Substitutions in a nanobody directed at a Blautia transcriptional regulatory protein

Target sequence: MIKKVLDGKFSSSISFWNENRIYKSGGGIHMKYVFPEYKENVVLGNGKLQLNPMSYQVIYEGKEIDLTPREFEVLYLLALKPNWVMPKTNIYHSVWGIHYHDNQIPYRTVEYVIWKIRKKMGYDIIETLVNVGYRLKKL

Starting nanobody (VHH) sequence: QVQLQESGGGLVQPGGSLRLSCAASGTGNFFFYMGWYRQAPGKERELVASISFFGRTRYAESVEGRFTISRDNVKNTLYLQMNSLKPEDTAMYYCRDIITDSWGQGTQVTVSS

Here is the predicted structure of the unmutated complex.
């Protein structure tokens, strides 16, 4: 069970972005969010990029960056394996956890989140490998 | 290389409960997207439940409210708690690492009618 943040940055905001997480579908599998267990901080580039998965806090080049939960999760996933190229399908499954019956992954959802991260943090943060996926750029 | 080993299957009366476990190990070991599948005799293998790295779960409609998928990141173990079991739940249950498309050997669950 995820520990709620006490008396600070987290306690009042944790429940927010999952309040509407129940999806109605026409006969498919219903999605439900479960707070993730403990995860380790990631610090890369001599502290240039710092990610706290318990607080959803990002510090980049000494500045706190305001990412949505999905933006944070995608960035954190890439930061766990900074040398790996992560295919769009793997990003989608790892972050959203949805599996479509039609075998169509909404690649535009992943692309949009990557675009949002780049808009907030600059184009030097994430590398696109065309027809393969995304990788955190070396810091 | 991902290795998966299920346990916890068995024979149970209708209305009973079982807890399946899947021990996961392997290089690069974050197990980003995991699931339980089942296959009854003469039927195709179907997704029962899945859980993403960030804790988002999905359930087949037939098991919603009765089954709970969970994971323990310290033990690298995936669980399926199965309550209010019905004869229709009788099947071989498989653990899968969906990202690497790796499967366990399966564990039999039999709900006596």
């Amino acid at each position: 069970m995820i520990k709620k943040v006490l008396d600070g940055k987290f306690s009042s905001s944790i429940s927010f972005w999952n309040e509407n997480r129940i999806y109605k579908s026409g006969g498919g599998i219903h999605m439900k969010y479960v707070f993730p267990e403990y995860k380790e901080n990631v610090v890369l580039g001599n502290g240039k990029l710092q990610l706290n998965p318990m607080s959803y806090q990002v510090i980049y080049e000494g500045k706190e960056i305001d990412l949505t939960p999905r933006e944070f999760e995608v960035l954190y996933l890439l930061a766990l394996k900074p040398n790996w190229v992560m295919p769009k399908t793997n990003i989608y499954h790892s972050v959203w956890g949805i599996h479509y019956h039609d075998n169509q992954i909404p690649y535009r959802t992943v692309e949009y989140v990557i675009w949002k991260i780049r808009k907030k943090m600059g184009y030097d943060i994430i590398e696109t490998l065309v027809n393969v996926g995304y990788r955190l750029k070396k810091l | 290389q991902v290795q998966l080993q299920e346990s916890g299957g068995g024979l149970v009366q209708p209305g009973g409960s079982l807890r399946l476990s899947c021990a996961a190990s392997g290089t690069g070991n974050f197990f980003f997207y995991m699931g339980w599948y089942r296959q009854a005799p003469g039927k195709e293998r179907e997704l029962v439940a899945s859980i993403s790295f960030f804790g988002r779960t999905r359930y087949a409609e037939s098991v919603e409210g009765r089954f709970t998928i969970s994971r323990d990141n310290v033990k690298n173990t995936l669980y399926l708690q199965m309550n209010s079991l019905k004869p229709e739940d009788t099947a071989m249950y498989y653990c899968r690492d969906i990202i690497t498309d790796s499967w366990g050997q399966g564990t039999q669950v039999t709900v006596s009618s």

The site included a helical surface of the target bearing Glu73, Tyr76, Leu77, Leu80, His93 and Ser94, together with neighbouring loops. The starting binder covered it with Phe30, Phe32 and Tyr33 from CDR1 and Phe53, Phe54 and Arg56 from CDR2, while Ile99 of CDR3 reached target Asn90. Both chains are numbered sequentially rather than by an antibody scheme. All structures and binding outcomes here were computed, not measured. Each step made substitutions in the binder and was compared with the running best.

The first step put tyrosine in place of Phe30 and leucine in place of Arg56, giving a better predicted binder that became the running best. Tyr30 kept the CDR1 contacts with target Leu80 and Lys81. Arg56 had formed a salt bridge with target Glu73 and a hydrogen bond to the Val95 backbone, but lay near the like charge of Arg70. In a shifted pose, Leu56 instead nestled against target Met31, Tyr33 and Trp96. Hydrophobic burial may have outweighed the lost polar bonds, although neither substitution was tested alone.

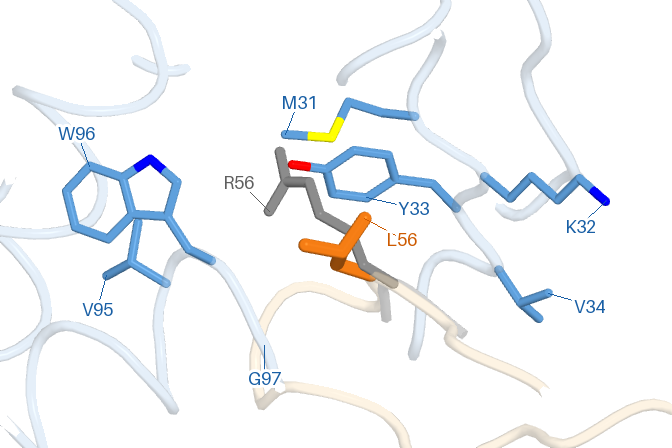
Leucine (orange, new) in place of Arg56 (gray, old), with target residues in blue, including Met31, Tyr33 and Trp96. Only one of the repeated predictions is pictured each time, with dashes for its possible hydrogen bonds; the description keeps to bonds found in a majority of the models.

With aspartate in place of Tyr33 and tyrosine in place of Phe54, the modelled interface deteriorated sharply. No reliable pose emerged, and the pair was dropped. Binder Tyr33 had covered target His93, Gly97 and Ile98, which a short, charged side chain would probably do poorly. Phe54 had lain against target Glu73 and Tyr76, where an added hydroxyl may not have fitted.

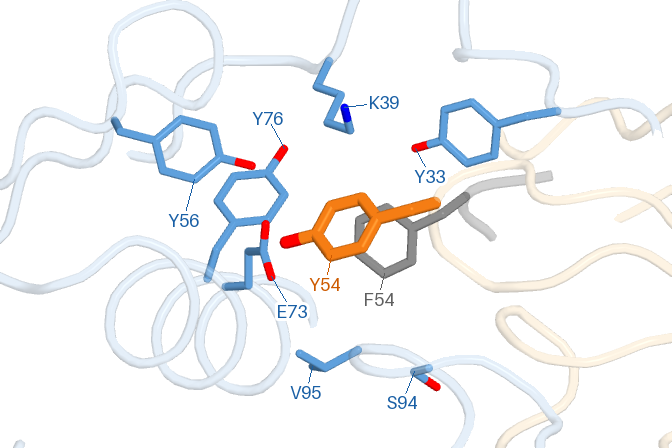
Tyrosine in place of Phe54, near target Glu73 and Tyr76.

Threonine in place of Ser52, asparagine in place of Arg58 and arginine in place of Tyr59 improved the modelled interface and were carried forward. Ser52 had only grazed target Ser94, whereas threonine, with its extra methyl group, rested against it. Asn58 gave up the arginine's hydrogen bonds to target Ile98 and His99. Arg59 gained contact with target Lys32 despite their shared positive charge. These mixed changes in CDR2 did not clearly explain the gain.

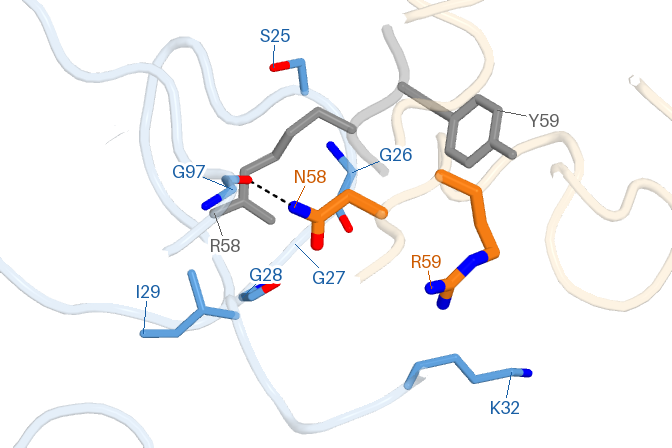
Asparagine in place of Arg58 and arginine in place of Tyr59, with target Ile29, Lys32 and Gly97.

Phenylalanine in place of Tyr30, serine in place of Thr52 and arginine in place of Leu56 restored three starting residues and made a poorer predicted binder, which was set aside. Phe30 lacked the hydrogen bond that Tyr30 by then made to the target's Leu80 backbone, while Ser52 still touched Ser94. The pose shifted, and Arg56 regained its salt bridge near target Arg70 but left Met31 and Tyr33. This again suggested that the hydrophobic contact was worth more.

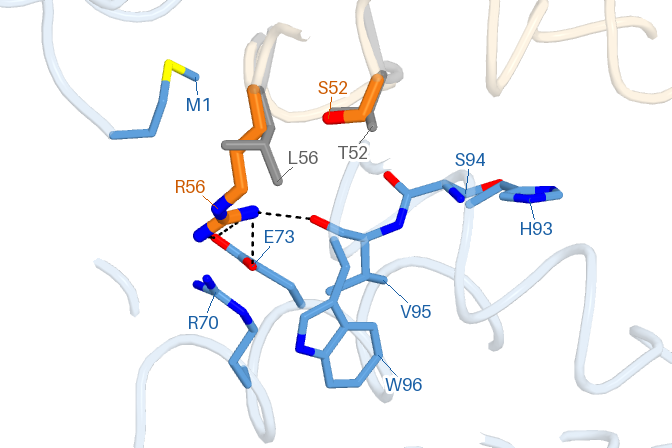
Arginine in place of Leu56 and serine in place of Thr52, with the earlier binder overlaid on the new pose, near target Arg70, Glu73 and Ser94.

Tyrosine in place of Phe32 and glutamine in place of Gly55 gave a much poorer predicted binder and were not kept. Phe32 had sat among target Leu77, Leu80, Met86 and Ser94, a largely nonpolar setting, and the more polar tyrosine lost Leu80. Gln55 forfeited the glycine's backbone hydrogen bond with target Val34 and merely brushed Phe35. As the pose moved, binder framework residue Asn73 also separated from target Pro36 and Glu37.

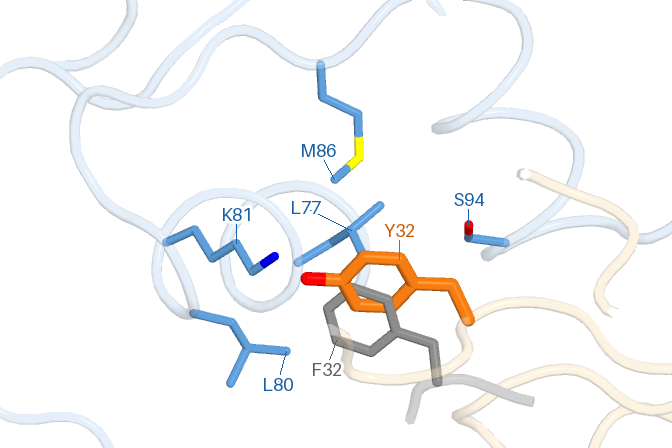
Tyrosine in place of Phe32, among target Leu77, Leu80, Met86 and Ser94.

The modelled interface deteriorated greatly with tyrosine in place of Phe53 and valine in place of Gly55, so the running best stood. Tyr53 held on to target Tyr76 and Leu80 but exchanged Tyr38 for Lys39. Val55 made no lasting contact, and both the bond to target Val34 and the Asn73 contacts were again lost. A side chain at position 55 may have obstructed the close approach of the two backbones.

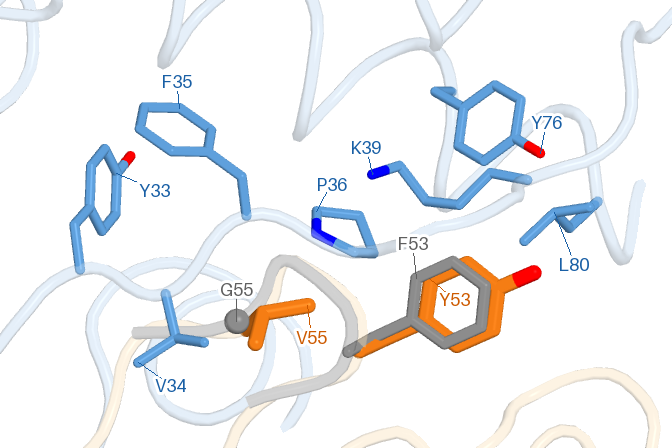
Tyrosine in place of Phe53 and valine in place of Gly55, with target Val34, Lys39, Tyr76 and Leu80.

Phenylalanine in place of Tyr33 and methionine in place of Ile98 produced a better predicted binder, the new running best. Phe33 gave up a hydrogen bond to the target's Gly97 backbone but still covered His93 and Gly97, and added His99. In CDR3, Ile98 had made no persistent contact, whereas the longer, flexible methionine also reached target His99. Enclosing that histidine from two loops plausibly accounted for the gain.

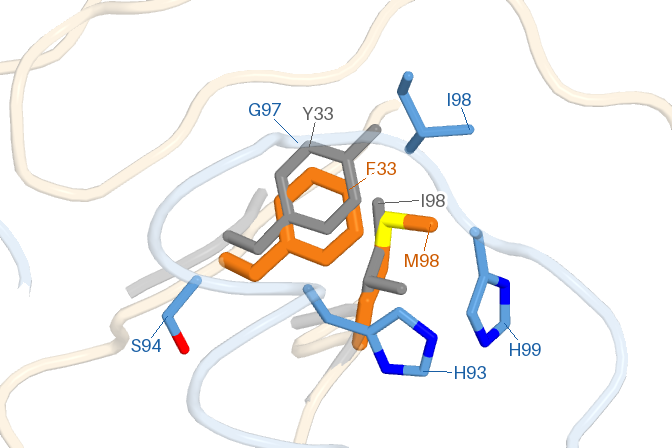
Phenylalanine in place of Tyr33 and methionine in place of Ile98, beside target His93, Gly97 and His99.

Isoleucine in place of Phe33, tyrosine in place of Thr52 and phenylalanine in place of Gly55 yielded a far poorer predicted binder, which was discarded. It could not be placed reliably on the target. The substitutions removed the ring beside target His93 and His99 and introduced rings where small residues had met Ser94 and Val34, so both a gap and crowding were possible.

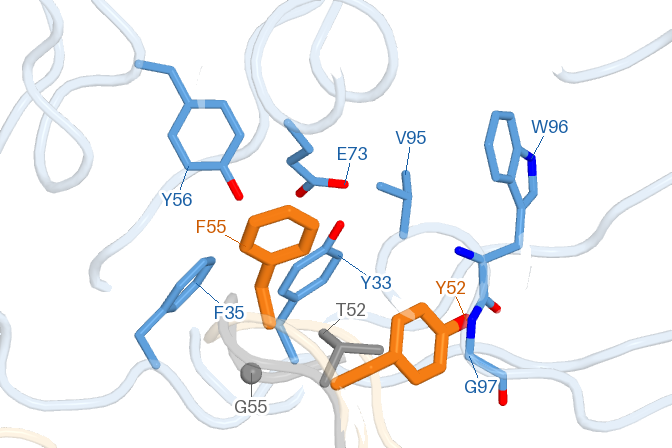
Phenylalanine in place of Gly55 and tyrosine in place of Thr52, overlaid on the earlier pose, near target Tyr33, Phe35 and Val95.

Tryptophan in place of Phe32 and isoleucine in place of Leu56 caused a large deterioration of the modelled interface and were not retained. Ile56 touched the same target residues as leucine. Trp32, however, traded target Met86 and Ser94 for Tyr76, and binder Phe53 lost Tyr38, Tyr76 and Leu80. The larger ring seemed to displace its neighbour, though a cost from isoleucine could not be excluded.

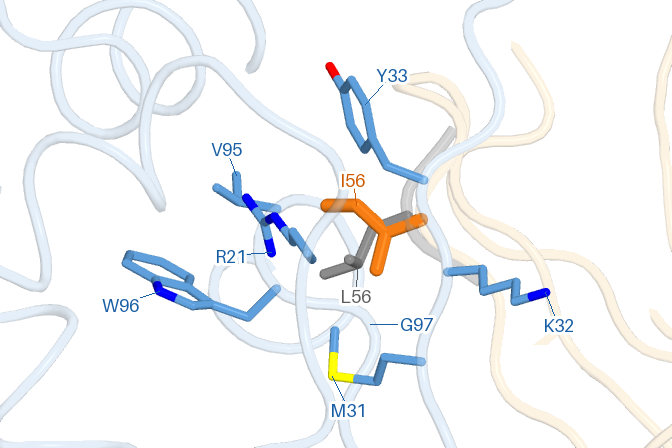
Isoleucine in place of Leu56, against target Met31, Tyr33 and Trp96.

Alanine in place of Gly28, arginine in place of Ser50 and methionine in place of Phe54 made a far poorer predicted binder and were dropped. No dependable pose was found. Gly28 had hydrogen-bonded through its backbone to target Lys81, and Ser50 had just skimmed Gly97, perhaps leaving little room for arginine. Methionine lacked the flat ring that had lain against target Glu73 and Tyr76.

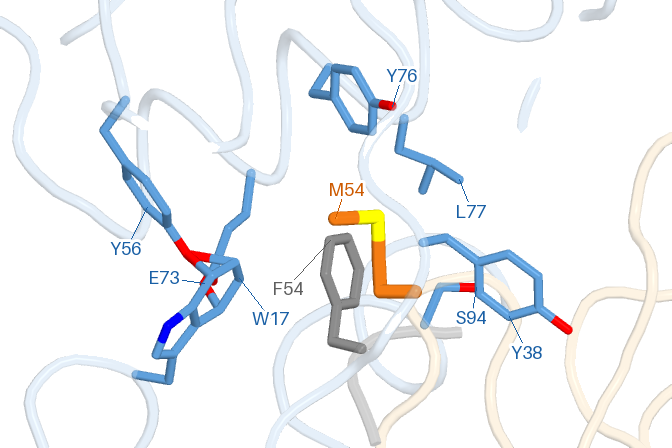
Methionine in place of Phe54, near target Glu73, Tyr76 and Leu77.

With tyrosine in place of Gly28, threonine in place of Phe53 and glutamate in place of Leu56, the modelled interface deteriorated markedly, and the running best was unchanged. Tyr28 lost the bond to target Lys81. Thr53 gained hydrogen bonds with target Ser94 but left Tyr38, Tyr76 and Leu80, while Glu56 abandoned the hydrophobic patch for a salt bridge with Arg70. The shifted pose broke the backbone bonds from binder Gly55 and Thr57 to target Val34 and Lys32. The new polar contacts apparently could not compensate.

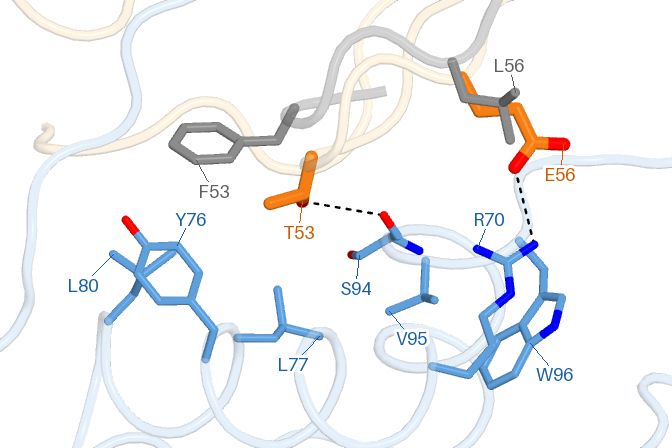
Glutamate in place of Leu56 and threonine in place of Phe53, with target Arg70, Leu77 and Ser94.

Serine in place of Phe53 and leucine in place of Ile99 gave a much poorer predicted binder, also set aside. Its pose was uncertain. Serine was probably too small to span target Tyr38, Tyr76 and Leu80. The change at position 99, beside target Asn90, was chemically milder, but its effect could not be separated.

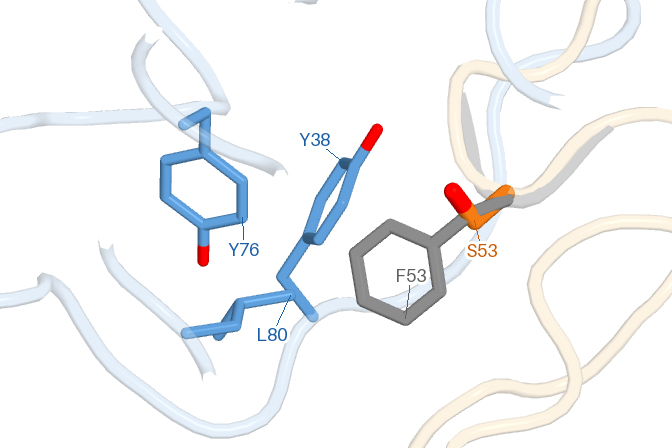
Serine in place of Phe53, overlaid on the earlier pose, with target Tyr38, Tyr76 and Leu80.

Leucine in place of both Phe33 and Thr52 made the modelled interface deteriorate severely, and neither substitution was kept. Again there was no credible pose. Leu33 preserved hydrophobicity but not the flat face offered to target His93 and His99, and Leu52 may have been too bulky beside Ser94.

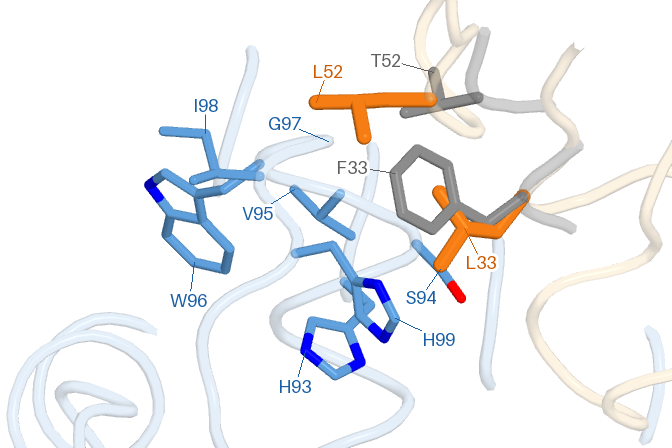
Leucine in place of Phe33 and Thr52, overlaid on the earlier pose, near target His93, Ser94 and His99.

A far poorer predicted binder resulted from glycine in place of Phe32, valine in place of Phe33 and tyrosine in place of Arg59, and it was not pursued. Gly32 vacated target Leu77, Leu80 and Met86. Val33 touched target His93 and Ile98 but lost Gly97 and His99, and Tyr59 no longer reached Lys32. Removing two adjacent rings likely hollowed out the CDR1 contact surface.

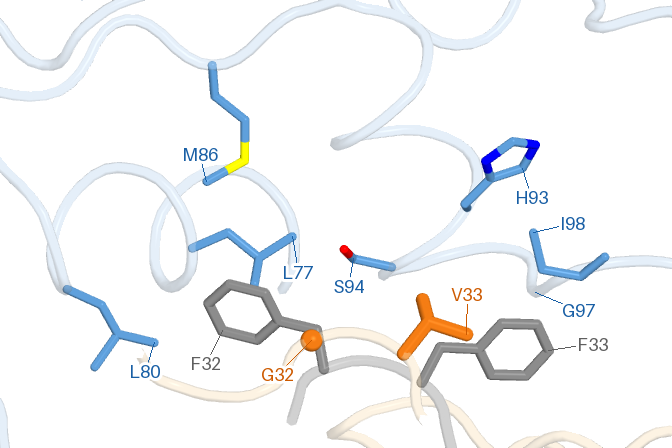
Valine in place of Phe33 and glycine in place of Phe32, with target Leu77, Leu80, Met86 and His93.

Tryptophan in place of Gly28, asparagine in place of Phe33 and tyrosine in place of Thr57 left a much poorer predicted binder and were not adopted. The pose shifted, and Trp28 lost target Lys81. Asn33 hydrogen-bonded to target Ser94 but surrendered Gly97 and His99. Thr57 had formed two hydrogen bonds with the target's Lys32 backbone and rested on Val34, whereas tyrosine only leaned on target Tyr33. Losing that attachment to the strand probably contributed.

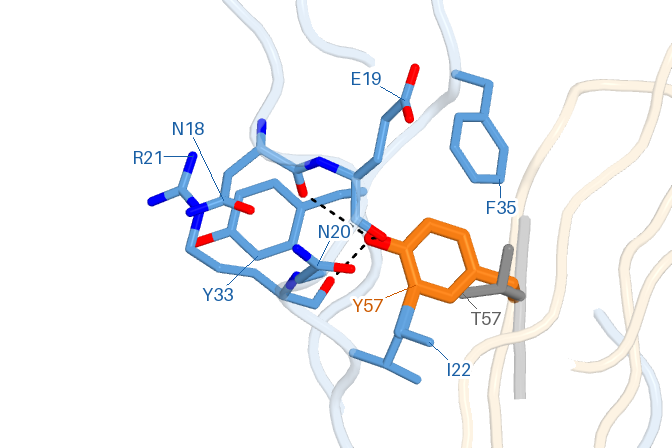
Tyrosine in place of Thr57, near target Arg21, Tyr33 and Phe35.

Aspartate in place of Gly28 and tyrosine in place of Phe53 left the modelled interface about as good as before, and the running best was retained. Asp28 preserved the backbone bond to target Lys81, so glycine was not required there. Tyr53 kept all three of the phenylalanine's partners and added a backbone hydrogen bond to target Tyr38. This tolerance pointed to Val55 as the likelier cause of the earlier loss involving Tyr53.

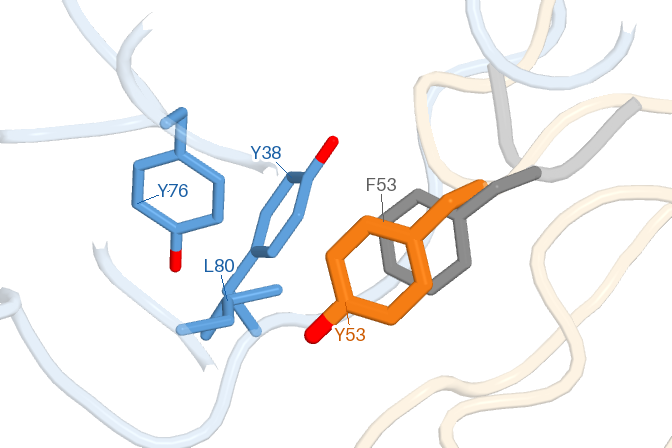
Tyrosine in place of Phe53, against target Tyr38, Tyr76 and Leu80.

The overall best design carried Tyr30, Phe33, Thr52, Leu56, Asn58, Arg59 and Met98. It was a far better predicted binder than the start, with a confidently modelled interface in which Asn58 hydrogen-bonded to the target's Gly97 backbone.

Final sequence: QVQLQESGGGLVQPGGSLRLSCAASGTGNYFFFMGWYRQAPGKERELVASITFFGLTNRAESVEGRFTISRDNVKNTLYLQMNSLKPEDTAMYYCRDMITDSWGQGTQVTVSS

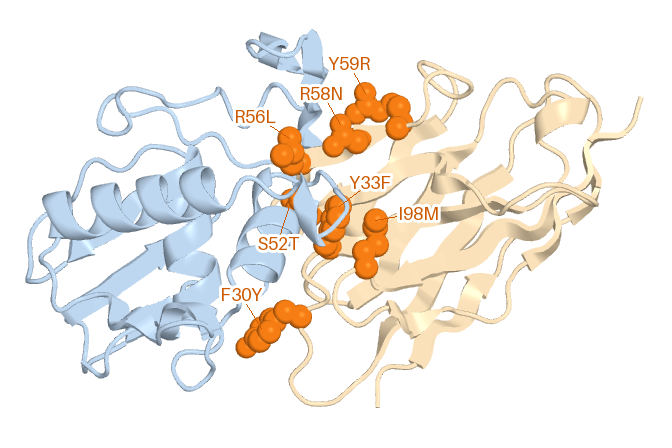
The final complex, with the target in pale blue, the binder in pale orange and side chains that differ from the start as orange spheres.

Although every substitution was tested in combination, the predictions favored a consistent aromatic core. It comprised binder Phe32 on target Leu77, Leu80 and Met86, Phe33 on His93 and His99, phenylalanine or tyrosine at position 53 on Tyr38, Tyr76 and Leu80, and Phe54 on Glu73 and Tyr76. Along the target strand, they favored binder Gly55 and Thr57 for backbone pairing with Val34 and Lys32, with leucine between them covering Met31, Tyr33 and Trp96. Binder Tyr30, a compact Thr52 and Met98 completed the surface at target Leu80, Ser94 and His99, respectively. They disfavored designs that replaced the core rings with non-aromatic residues, enlarged position 32, added a side chain at 55, put bulk at 28, 52 or 57, or placed a charge at 56, even where it formed a salt bridge.